# Designing a nanobody against MalR

The target is the putative regulatory protein MalR.

Target sequence: MIDFESKFGKCPMYYTMSAVEGKWKWIILWEIYKAEVIRYNKLREELQPIAHKTLSKQLKELETSKLIHREQYNEVPPKVEYSLTNEGKTLIPILELMYQWGEKHIPKKE

Starting nanobody, numbered sequentially along the chain: DVQLVESGGGVVQPGGSLRLSCVASGYISSILYIGWYRQAPGKEREKVAHISRTGFTFYADSAKGRFTISRDESKNTVYLQMNSLRPEDTAAYYCRALMKEGNRAYWGQGTLVTVSS

The two are predicted to dock like this:
């Protein structure tokens, strides 16, 4: 029996899907792209109903994948901001195409 | 380095129109998008619109339906056509470039738009 990893381990499509897994990471990347630099609290506000724990996990995974940059400023309370890395910016054309496809295919209601 | 020069600001009455221009020079091939931002007195700077290298356009909710961003590649110029202007559109308007590499912000010096009766 051929397992998934032995068949798709070097597949570029599988790599991309694994790097940006789930619906939240694409939406997070989109929000950061729109804002260029965005505070954690603003990002959570834009992504409601996302839970705090879920957003924190998704952001950490994106940071570990080197797609976003996290900057913390020593203030009271601390200010945390997110932006795309140089590698993350390479996803911008993909994000734009995803948005355009969605915009064209979202059903219109009477 | 990229240099951005804005022009086209001025004083208009409510309901009026203005077209802002942003001329880019220098290493412009490294630009991913050029956007317009604005800052009213006492408020944080906010994005108004941007246009990417592929021609994709994005508008903030406050601008949607009233403002149009466009590009003339032959002149390395990005325009913001602002129609149906309101007093709350009064602000300094800034052009900004997002670069393929690095985190350096490239801003113009700004152009003032005043909407008053």
């Amino acid at each position: 029996m051929i397992d998934f990893e032995s068949k798709f381990g070097k597949c570029p499509m599988y790599y991309t899907m694994s790097a940006v897994e789930g619906k939240w990471k694409w939406i997070i990347l989109w929000e950061i792209y729109k804002a260029e630099v965005i505070r954690y609290n603003k990002l959570r506000e834009e992504l409601q109903p996302i839970a705090h724990k879920t957003l924190s996990k998704q952001l950490k995974e994106l940071e570990t994948s080197k797609l976003i940059h996290r900057e913390q400023y020593n203030e009271v309370p601390p200010k945390v901001e997110y932006s795309l890395t140089n590698e993350g910016k390479t996803l911008i054309p993909i994000l734009e195409l995803m948005y355009q496809w969605g915009e064209k295919h979202i059903p219109k209601k009477e | 380095d990229v240099q951005l020069v804005e022009s086209g600001g001025g004083v208009v009455q409510p309901g009026g129109s203005l077209r802002l221009s942003c001329v880019a020079s220098g290493y412009i091939s490294s630009i991913l998008y050029i956007g317009w931002y604005r800052q009213a007195p006492g408020k944080e700077r906010e994005k108004v619109a941007h246009i990417s290298r592929t021609g994709f356009t994005f508008y903030a909710d406050s601008a949607k339906g009233r403002f149009t961003i466009s590009r003339d590649e032959s002149k390395n110029t990005v325009y913001l056509q602002m129609n149906s202007l309101r007093p709350e559109d009064t602000a300094a308007y800034y052009c900004r470039a997002l670069m393929k590499e690095g985190n350096r912000a490239y801003w113009g010096q700004g152009t003032l738009v005043t909407v008053s009766s």

All structures here are computed, and so is every verdict on whether a mutation strengthens, weakens or maintains binding.

## Mutant 1

What do T54S in CDR2 and E101V in CDR3 do to the starting nanobody, the first template?

Result: Predicted binding is about the same, so the template stays. S54 keeps the hydrogen bond to target E96, as both serine and threonine offer a hydroxyl. V101 only grazes target N86, where the glutamate rested, while binder L98 gains contact with target K89.

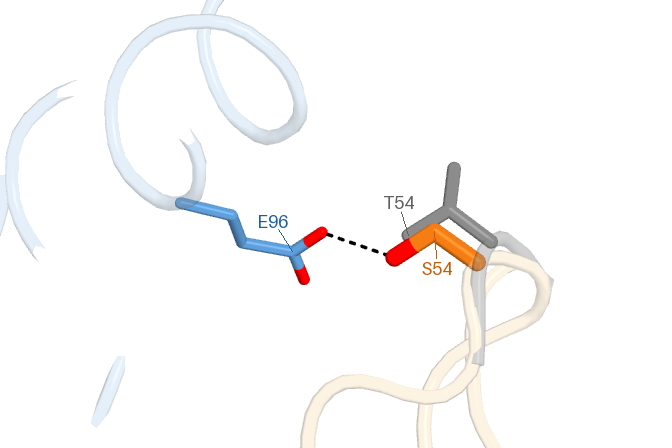
T54S beside target E96, with the old side chain gray, the new one orange and target residues blue. Dashes in these pictures mark polar contacts in a single prediction; the text goes by what most predictions agree on, which may be fewer bonds.

## Mutant 2

How does the template respond to S52V in CDR2 and N103D in CDR3?

Result: The mutant is predicted to bind more weakly and cannot be placed reliably on the target. Binder S52 hydrogen-bonds to target E96, which a valine side chain cannot do. N103 only brushes target K89, so the missing hydroxyl is the likelier cause.

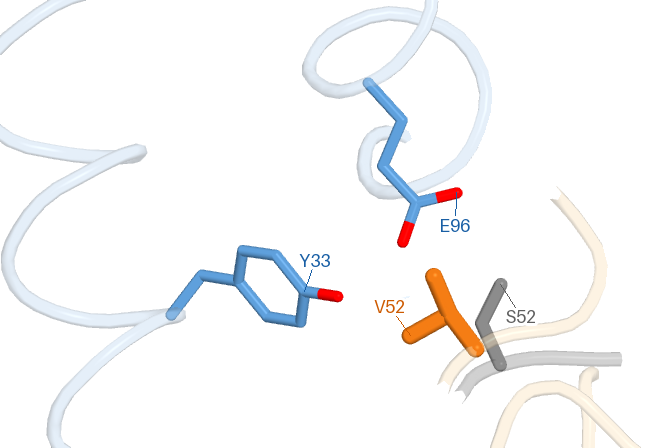
S52V with target Y33 and E96.

## Mutant 3

What follows from R96E and N103F, both in CDR3?

Result: Weaker binding is predicted, with no dependable pose. In the template, binder R96 forms a salt bridge with target E36. Glutamate would turn that attraction into repulsion, though the bulk of F103 near target K89 may also contribute.

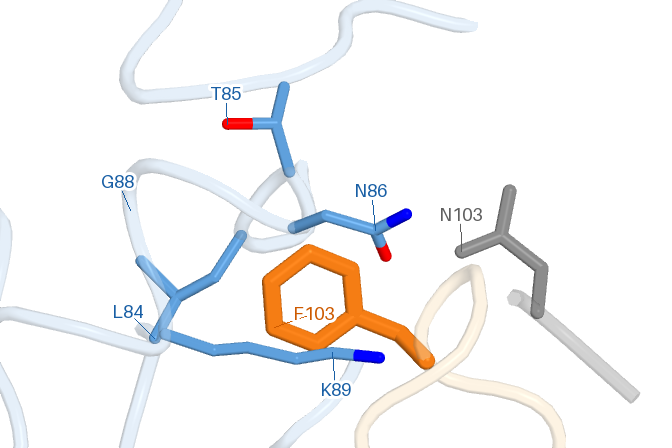
N103F, laid onto the template's pose, near target L84, N86 and K89.

## Mutant 4

What happens with Y33W in CDR1, F56E in CDR2 and R96K in CDR3?

Result: This combination is predicted to bind more weakly, and its placement is uncertain. Binder Y33 lies against target Y33 and hydrogen-bonds to target E36, while binder F56 nestles among target W30, E96, Y99 and Q100. E56 would trade that ring for an acid beside acidic E96, a plausible cause. W33 also lacks the hydroxyl, and K96 could alter the salt bridge to target E36.

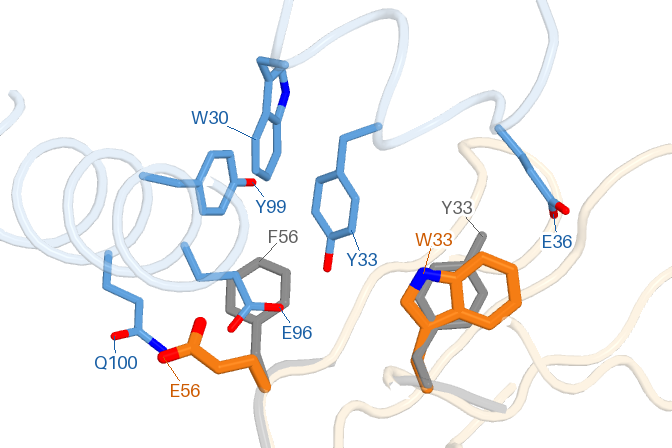
F56E and Y33W, laid onto the template's pose, with target W30, Y33, E36, E96, Y99 and Q100.

## Mutant 5

How do the CDR3 mutations E101T and N103E affect the template?

Result: The prediction is essentially unchanged, and neither is kept. T101 has less contact with target N86 than the glutamate did, and E103 loses the faint touch on target K89. As in mutant 1, glutamate at binder position 101 seems dispensable.

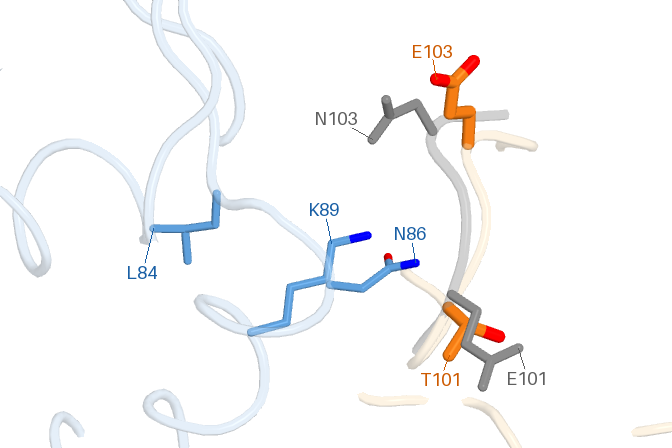
E101T and N103E with target L84, N86 and K89.

## Mutant 6

What is the effect of F58L in CDR2 with L98T in CDR3?

Result: The mutant is predicted to bind more tightly and becomes the template. Binder F58 leaned on target K34, and L58 reaches target W30 as well. T98 replaces leucine's packing against target E36 with a hydrogen bond. E36 also gains packing from binder Y33 and a salt bridge from framework K47. Either mutation could supply the gain.

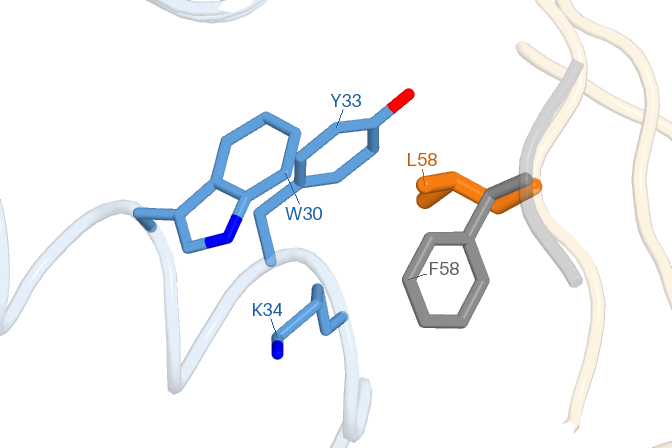
F58L with target W30, Y33 and K34.

## Mutant 7

How does this template fare with F56V in CDR2 and E101H and G102D in CDR3?

Result: It is expected to bind more weakly. V56 still meets target E96 and Q100 but loses W30 and Y99, probably because it is too short to reach those rings. D102 gives up glycine's backbone hydrogen bonds to target N86 and K89, and H101 only skims N86.

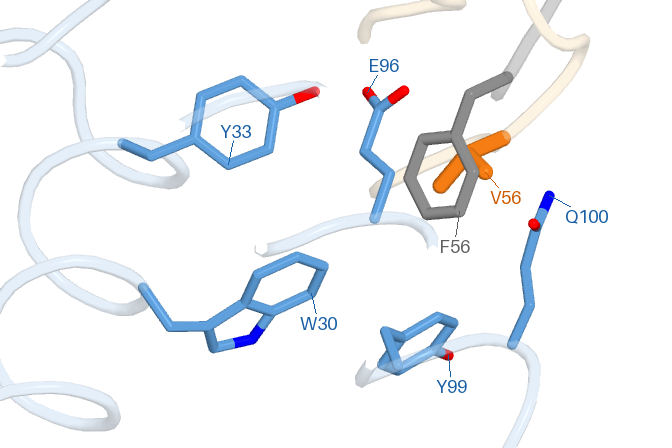
F56V with target W30, Y33, E96, Y99 and Q100.

## Mutant 8

What comes of pairing F56K in CDR2 with G102Y in CDR3?

Result: Predicted binding is far weaker, and no trustworthy pose emerges. Lysine might complement target E96, but it offers no ring to lie against target W30 and Y99. Y102 may also disturb the backbone bonds to target N86 and K89.

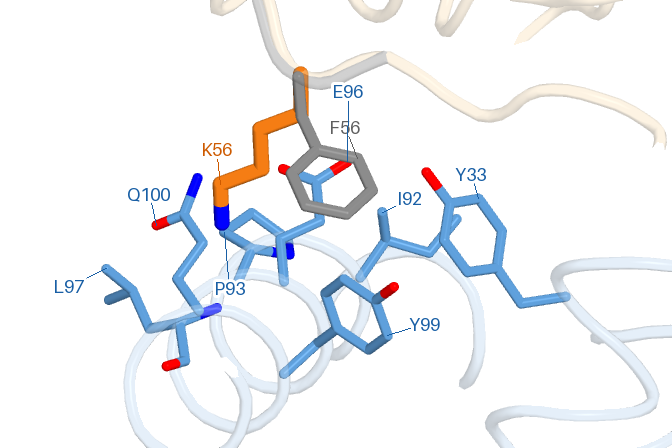
F56K, laid onto the template's pose, with target residues including E96, Y99 and Q100.

## Mutant 9

What do L58Q in CDR2 and G102D in CDR3 do together?

Result: The pair is predicted to bind much more weakly, leaving the binder's position unresolved. Glutamine puts a polar amide where leucine covered target W30 and K34, which may be costly. D102 already lacked its backbone bonds in mutant 7, so it is also a suspect.

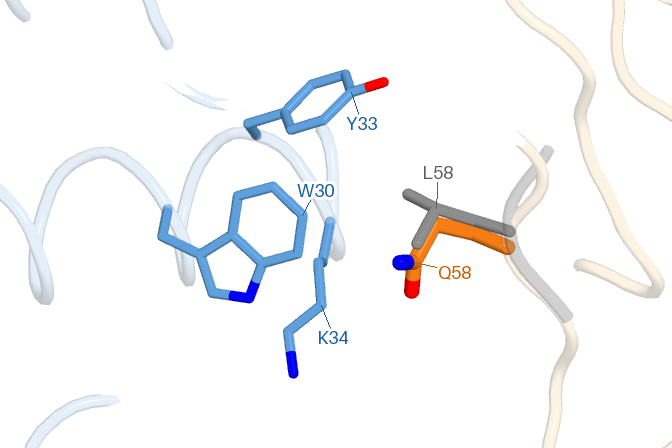
L58Q with target W30, Y33 and K34.

## Mutant 10

What if the same positions take L58V and G102K?

Result: Binding is predicted to hold about level, and the template stays. V58 remains hydrophobic and sits against target Y33 and K34, leaving W30. K102 keeps the backbone bond to target K89 but not to N86, so glycine appears replaceable here. Binder D61 also comes near the like-charged target E46.

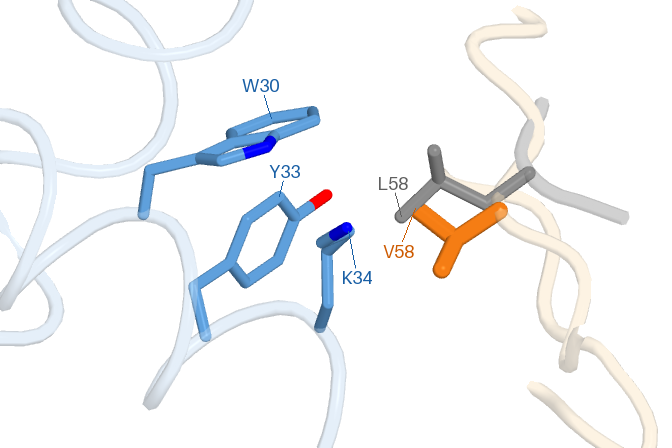
L58V with target W30, Y33 and K34.

## Mutant 11

How do L32F in CDR1 and K100Q in CDR3 change the template?

Result: Tighter binding is predicted, and both mutations are carried forward. Binder L32 rested on target K89, whereas the larger F32 also covers target Y33 and I92. Binder Q100 makes only glancing contacts, adding target T90 to N86 and K89. The ring is the more visible explanation, though removing a positive charge near K89 could help.

Elsewhere, binder T98 settles against target E36, which loses its packing with binder Y33 and its salt bridge with binder K47. Binder L58 leaves target W30.

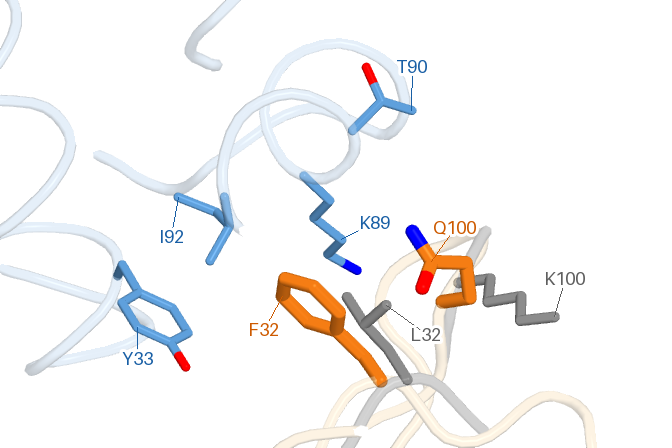
L32F and K100Q with target Y33, K89, T90 and I92.

## Mutant 12

What happens when F56P in CDR2 accompanies G102R in CDR3?

Result: The mutant is predicted to bind far more weakly and has no reliable pose. Proline removes the ring beside target W30 and Y99 and constrains the loop. Since another basic residue, lysine, was tolerated at binder position 102, F56P is the stronger suspect.

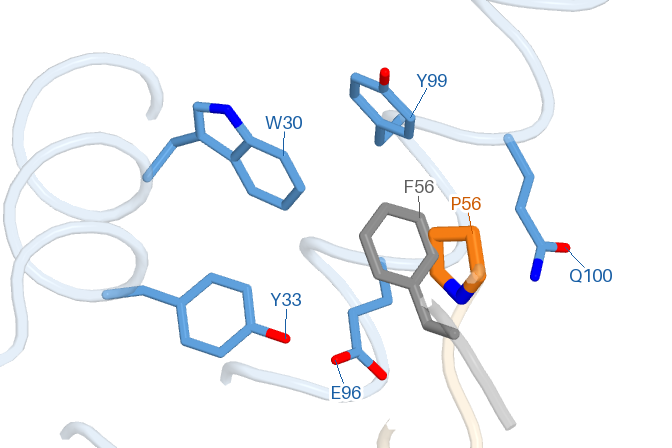
F56P with target W30, Y33, E96, Y99 and Q100.

## Mutant 13

How does the template take F32D in CDR1 and E101H in CDR3?

Result: Much weaker binding is expected, and the complex cannot be modelled with confidence. Aspartate would leave the nonpolar surfaces of target Y33 and I92 uncovered, a loss that nearby K89's opposite charge may not offset. H101, beside target N86, is never tested alone.

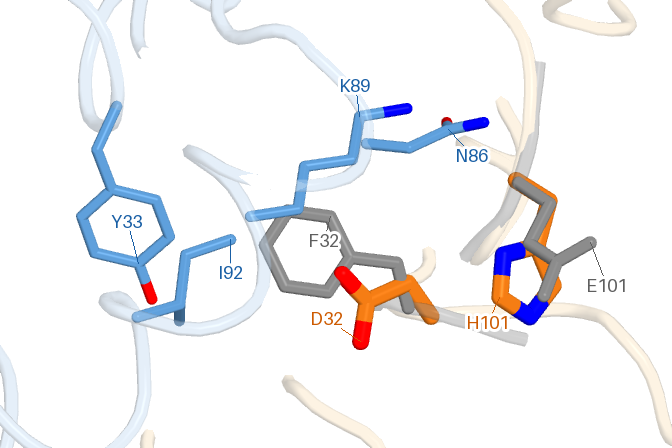
F32D and E101H with target Y33, N86, K89 and I92.

## Mutant 14

What is the outcome of T54Q in CDR2 with E101Q in CDR3?

Result: The prediction is for weaker binding. In this template, binder T54 touches target P93 and hydrogen-bonds to target E96. The longer Q54 keeps the packing but loses the bond. Q101 gains a hydrogen bond to target N86, which apparently does not compensate.

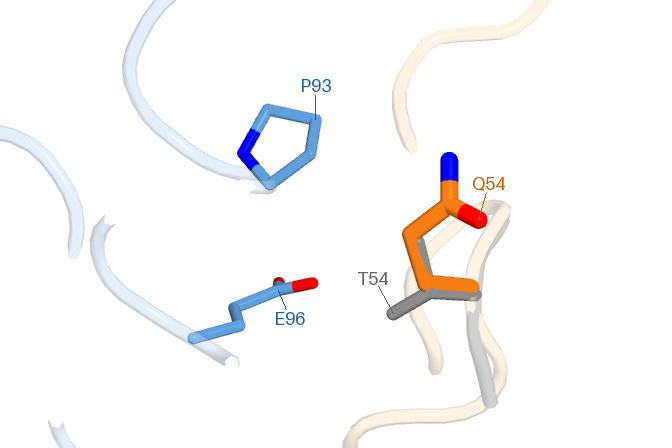
T54Q with target P93 and E96.

## Mutant 15

What do Y33T in CDR1 and T98L and A105G in CDR3 bring?

Result: The trio is predicted to bind more tightly and forms the new template. Binder T33 gives up tyrosine's hydrogen bond to target E36 and most of its contact with target Y33. The restored L98 lies against E36 without threonine's hydrogen bond, while framework Y37 picks up a bond to E36. G105, like the alanine, makes no lasting contact. These contacts do not readily explain the gain.

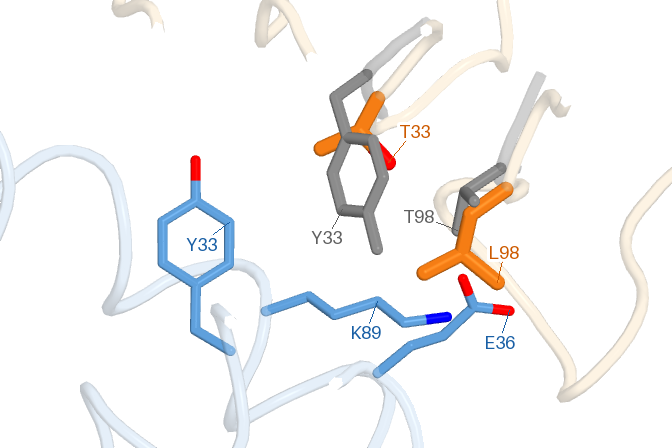
T98L and Y33T with target Y33, E36 and K89.

## Mutant 16

How do I28T in CDR1, T54S in CDR2 and Q100K in CDR3 affect this template?

Result: Together they are predicted to bind more weakly. S54 keeps the bond to target E96 but loses target P93. Binder K100 gains a backbone bond to target K89, binder T33 moves against target Y33, and position 28 stays out of contact. The lost packing or the restored positive charge may be responsible, although T54S was tolerated in mutant 1.

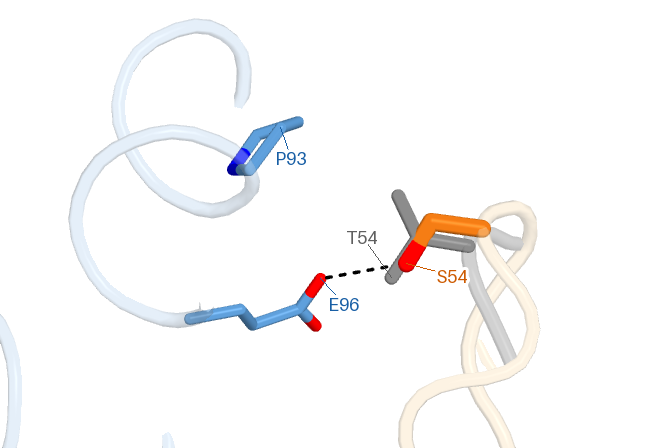
T54S with target P93 and E96.

## Mutant 17

What follows from I28T and S30G, both in CDR1?

Result: Predicted binding hardly changes, and the template stays. Neither position holds a steady contact before or after, though binder F32 gains target L84. This suggests that I28T is not behind mutant 16's decline.

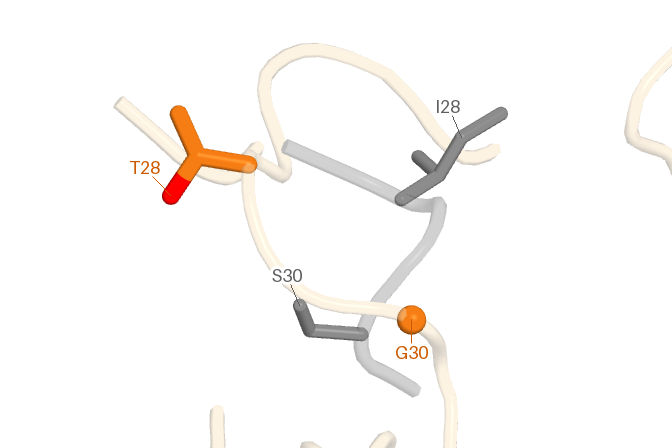
I28T and S30G, with the old binder laid onto the new pose and no target residue close enough to draw.

## Mutant 18

What does S30G in CDR1 do alongside R104Y in CDR3?

Result: The mutant is predicted to bind about as well as the template and is not adopted. Old and new residues alike lack sustained contact with the target, which probably explains the tolerance.

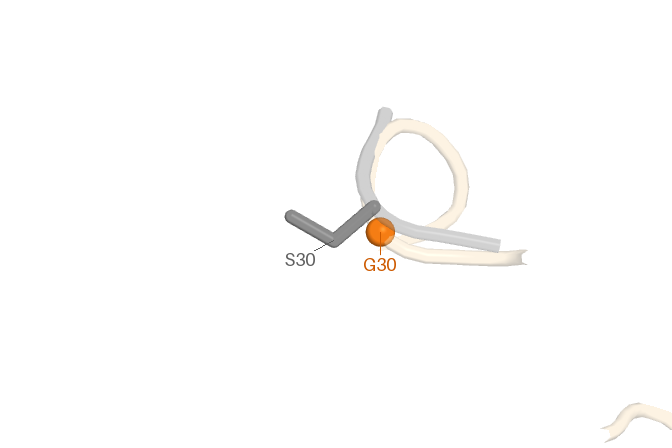
S30G, with no target residue close enough to draw.

## What MalR asks of a binder

The best design is mutant 15, which differs from the start by L32F, Y33T, F58L, K100Q and A105G. It is predicted to bind far more tightly than the starting nanobody, with moderate confidence in the modelled interface.

Its sequence: DVQLVESGGGVVQPGGSLRLSCVASGYISSIFTIGWYRQAPGKEREKVAHISRTGFTLYADSAKGRFTISRDESKNTVYLQMNSLRPEDTAAYYCRALMQEGNRGYWGQGTLVTVSS

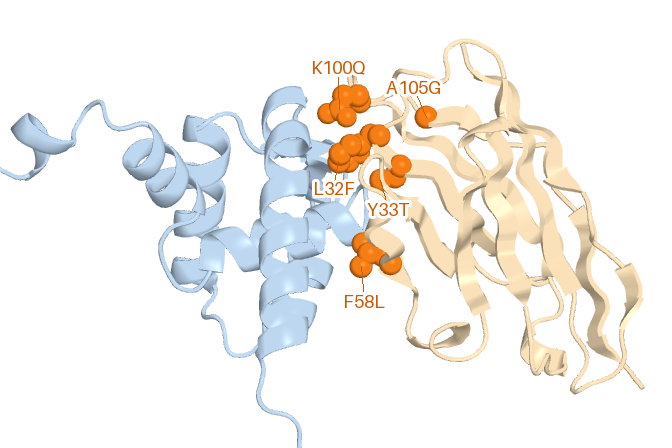
The whole final complex, with the target pale blue, the binder pale orange and side chains that differ from the start as orange spheres.

The predictions favor hydrophobic cover for the target's helices. That means an aromatic ring at binder position 32 against target Y33, K89 and I92, another at 56 against target W30, E96, Y99 and Q100, and leucine or valine at 58 beside target Y33 and K34.

They also favor polar partners for the target's acids. Small hydroxyl side chains at binder positions 52 and 54 bond to target E96, with threonine at 54 also reaching P93. Target E36, in a loop, takes a salt bridge from binder R96, a hydrogen bond from Y37 and packing from L98. Binder H50 bonds to target Y33, binder K47 to the backbone of target K34, and the CDR3 backbone at 99 and 102 holds the target's N86 and K89 region.

Because mutations always come in groups, the cautions are inferences. The predictions disfavor replacing F56, putting an acid at binder positions 32, 96 or 102, making 58 polar, and removing the hydroxyl at 52 or 54. Binder positions 28, 30 and 104, which make no steady contact, appear to offer the most freedom.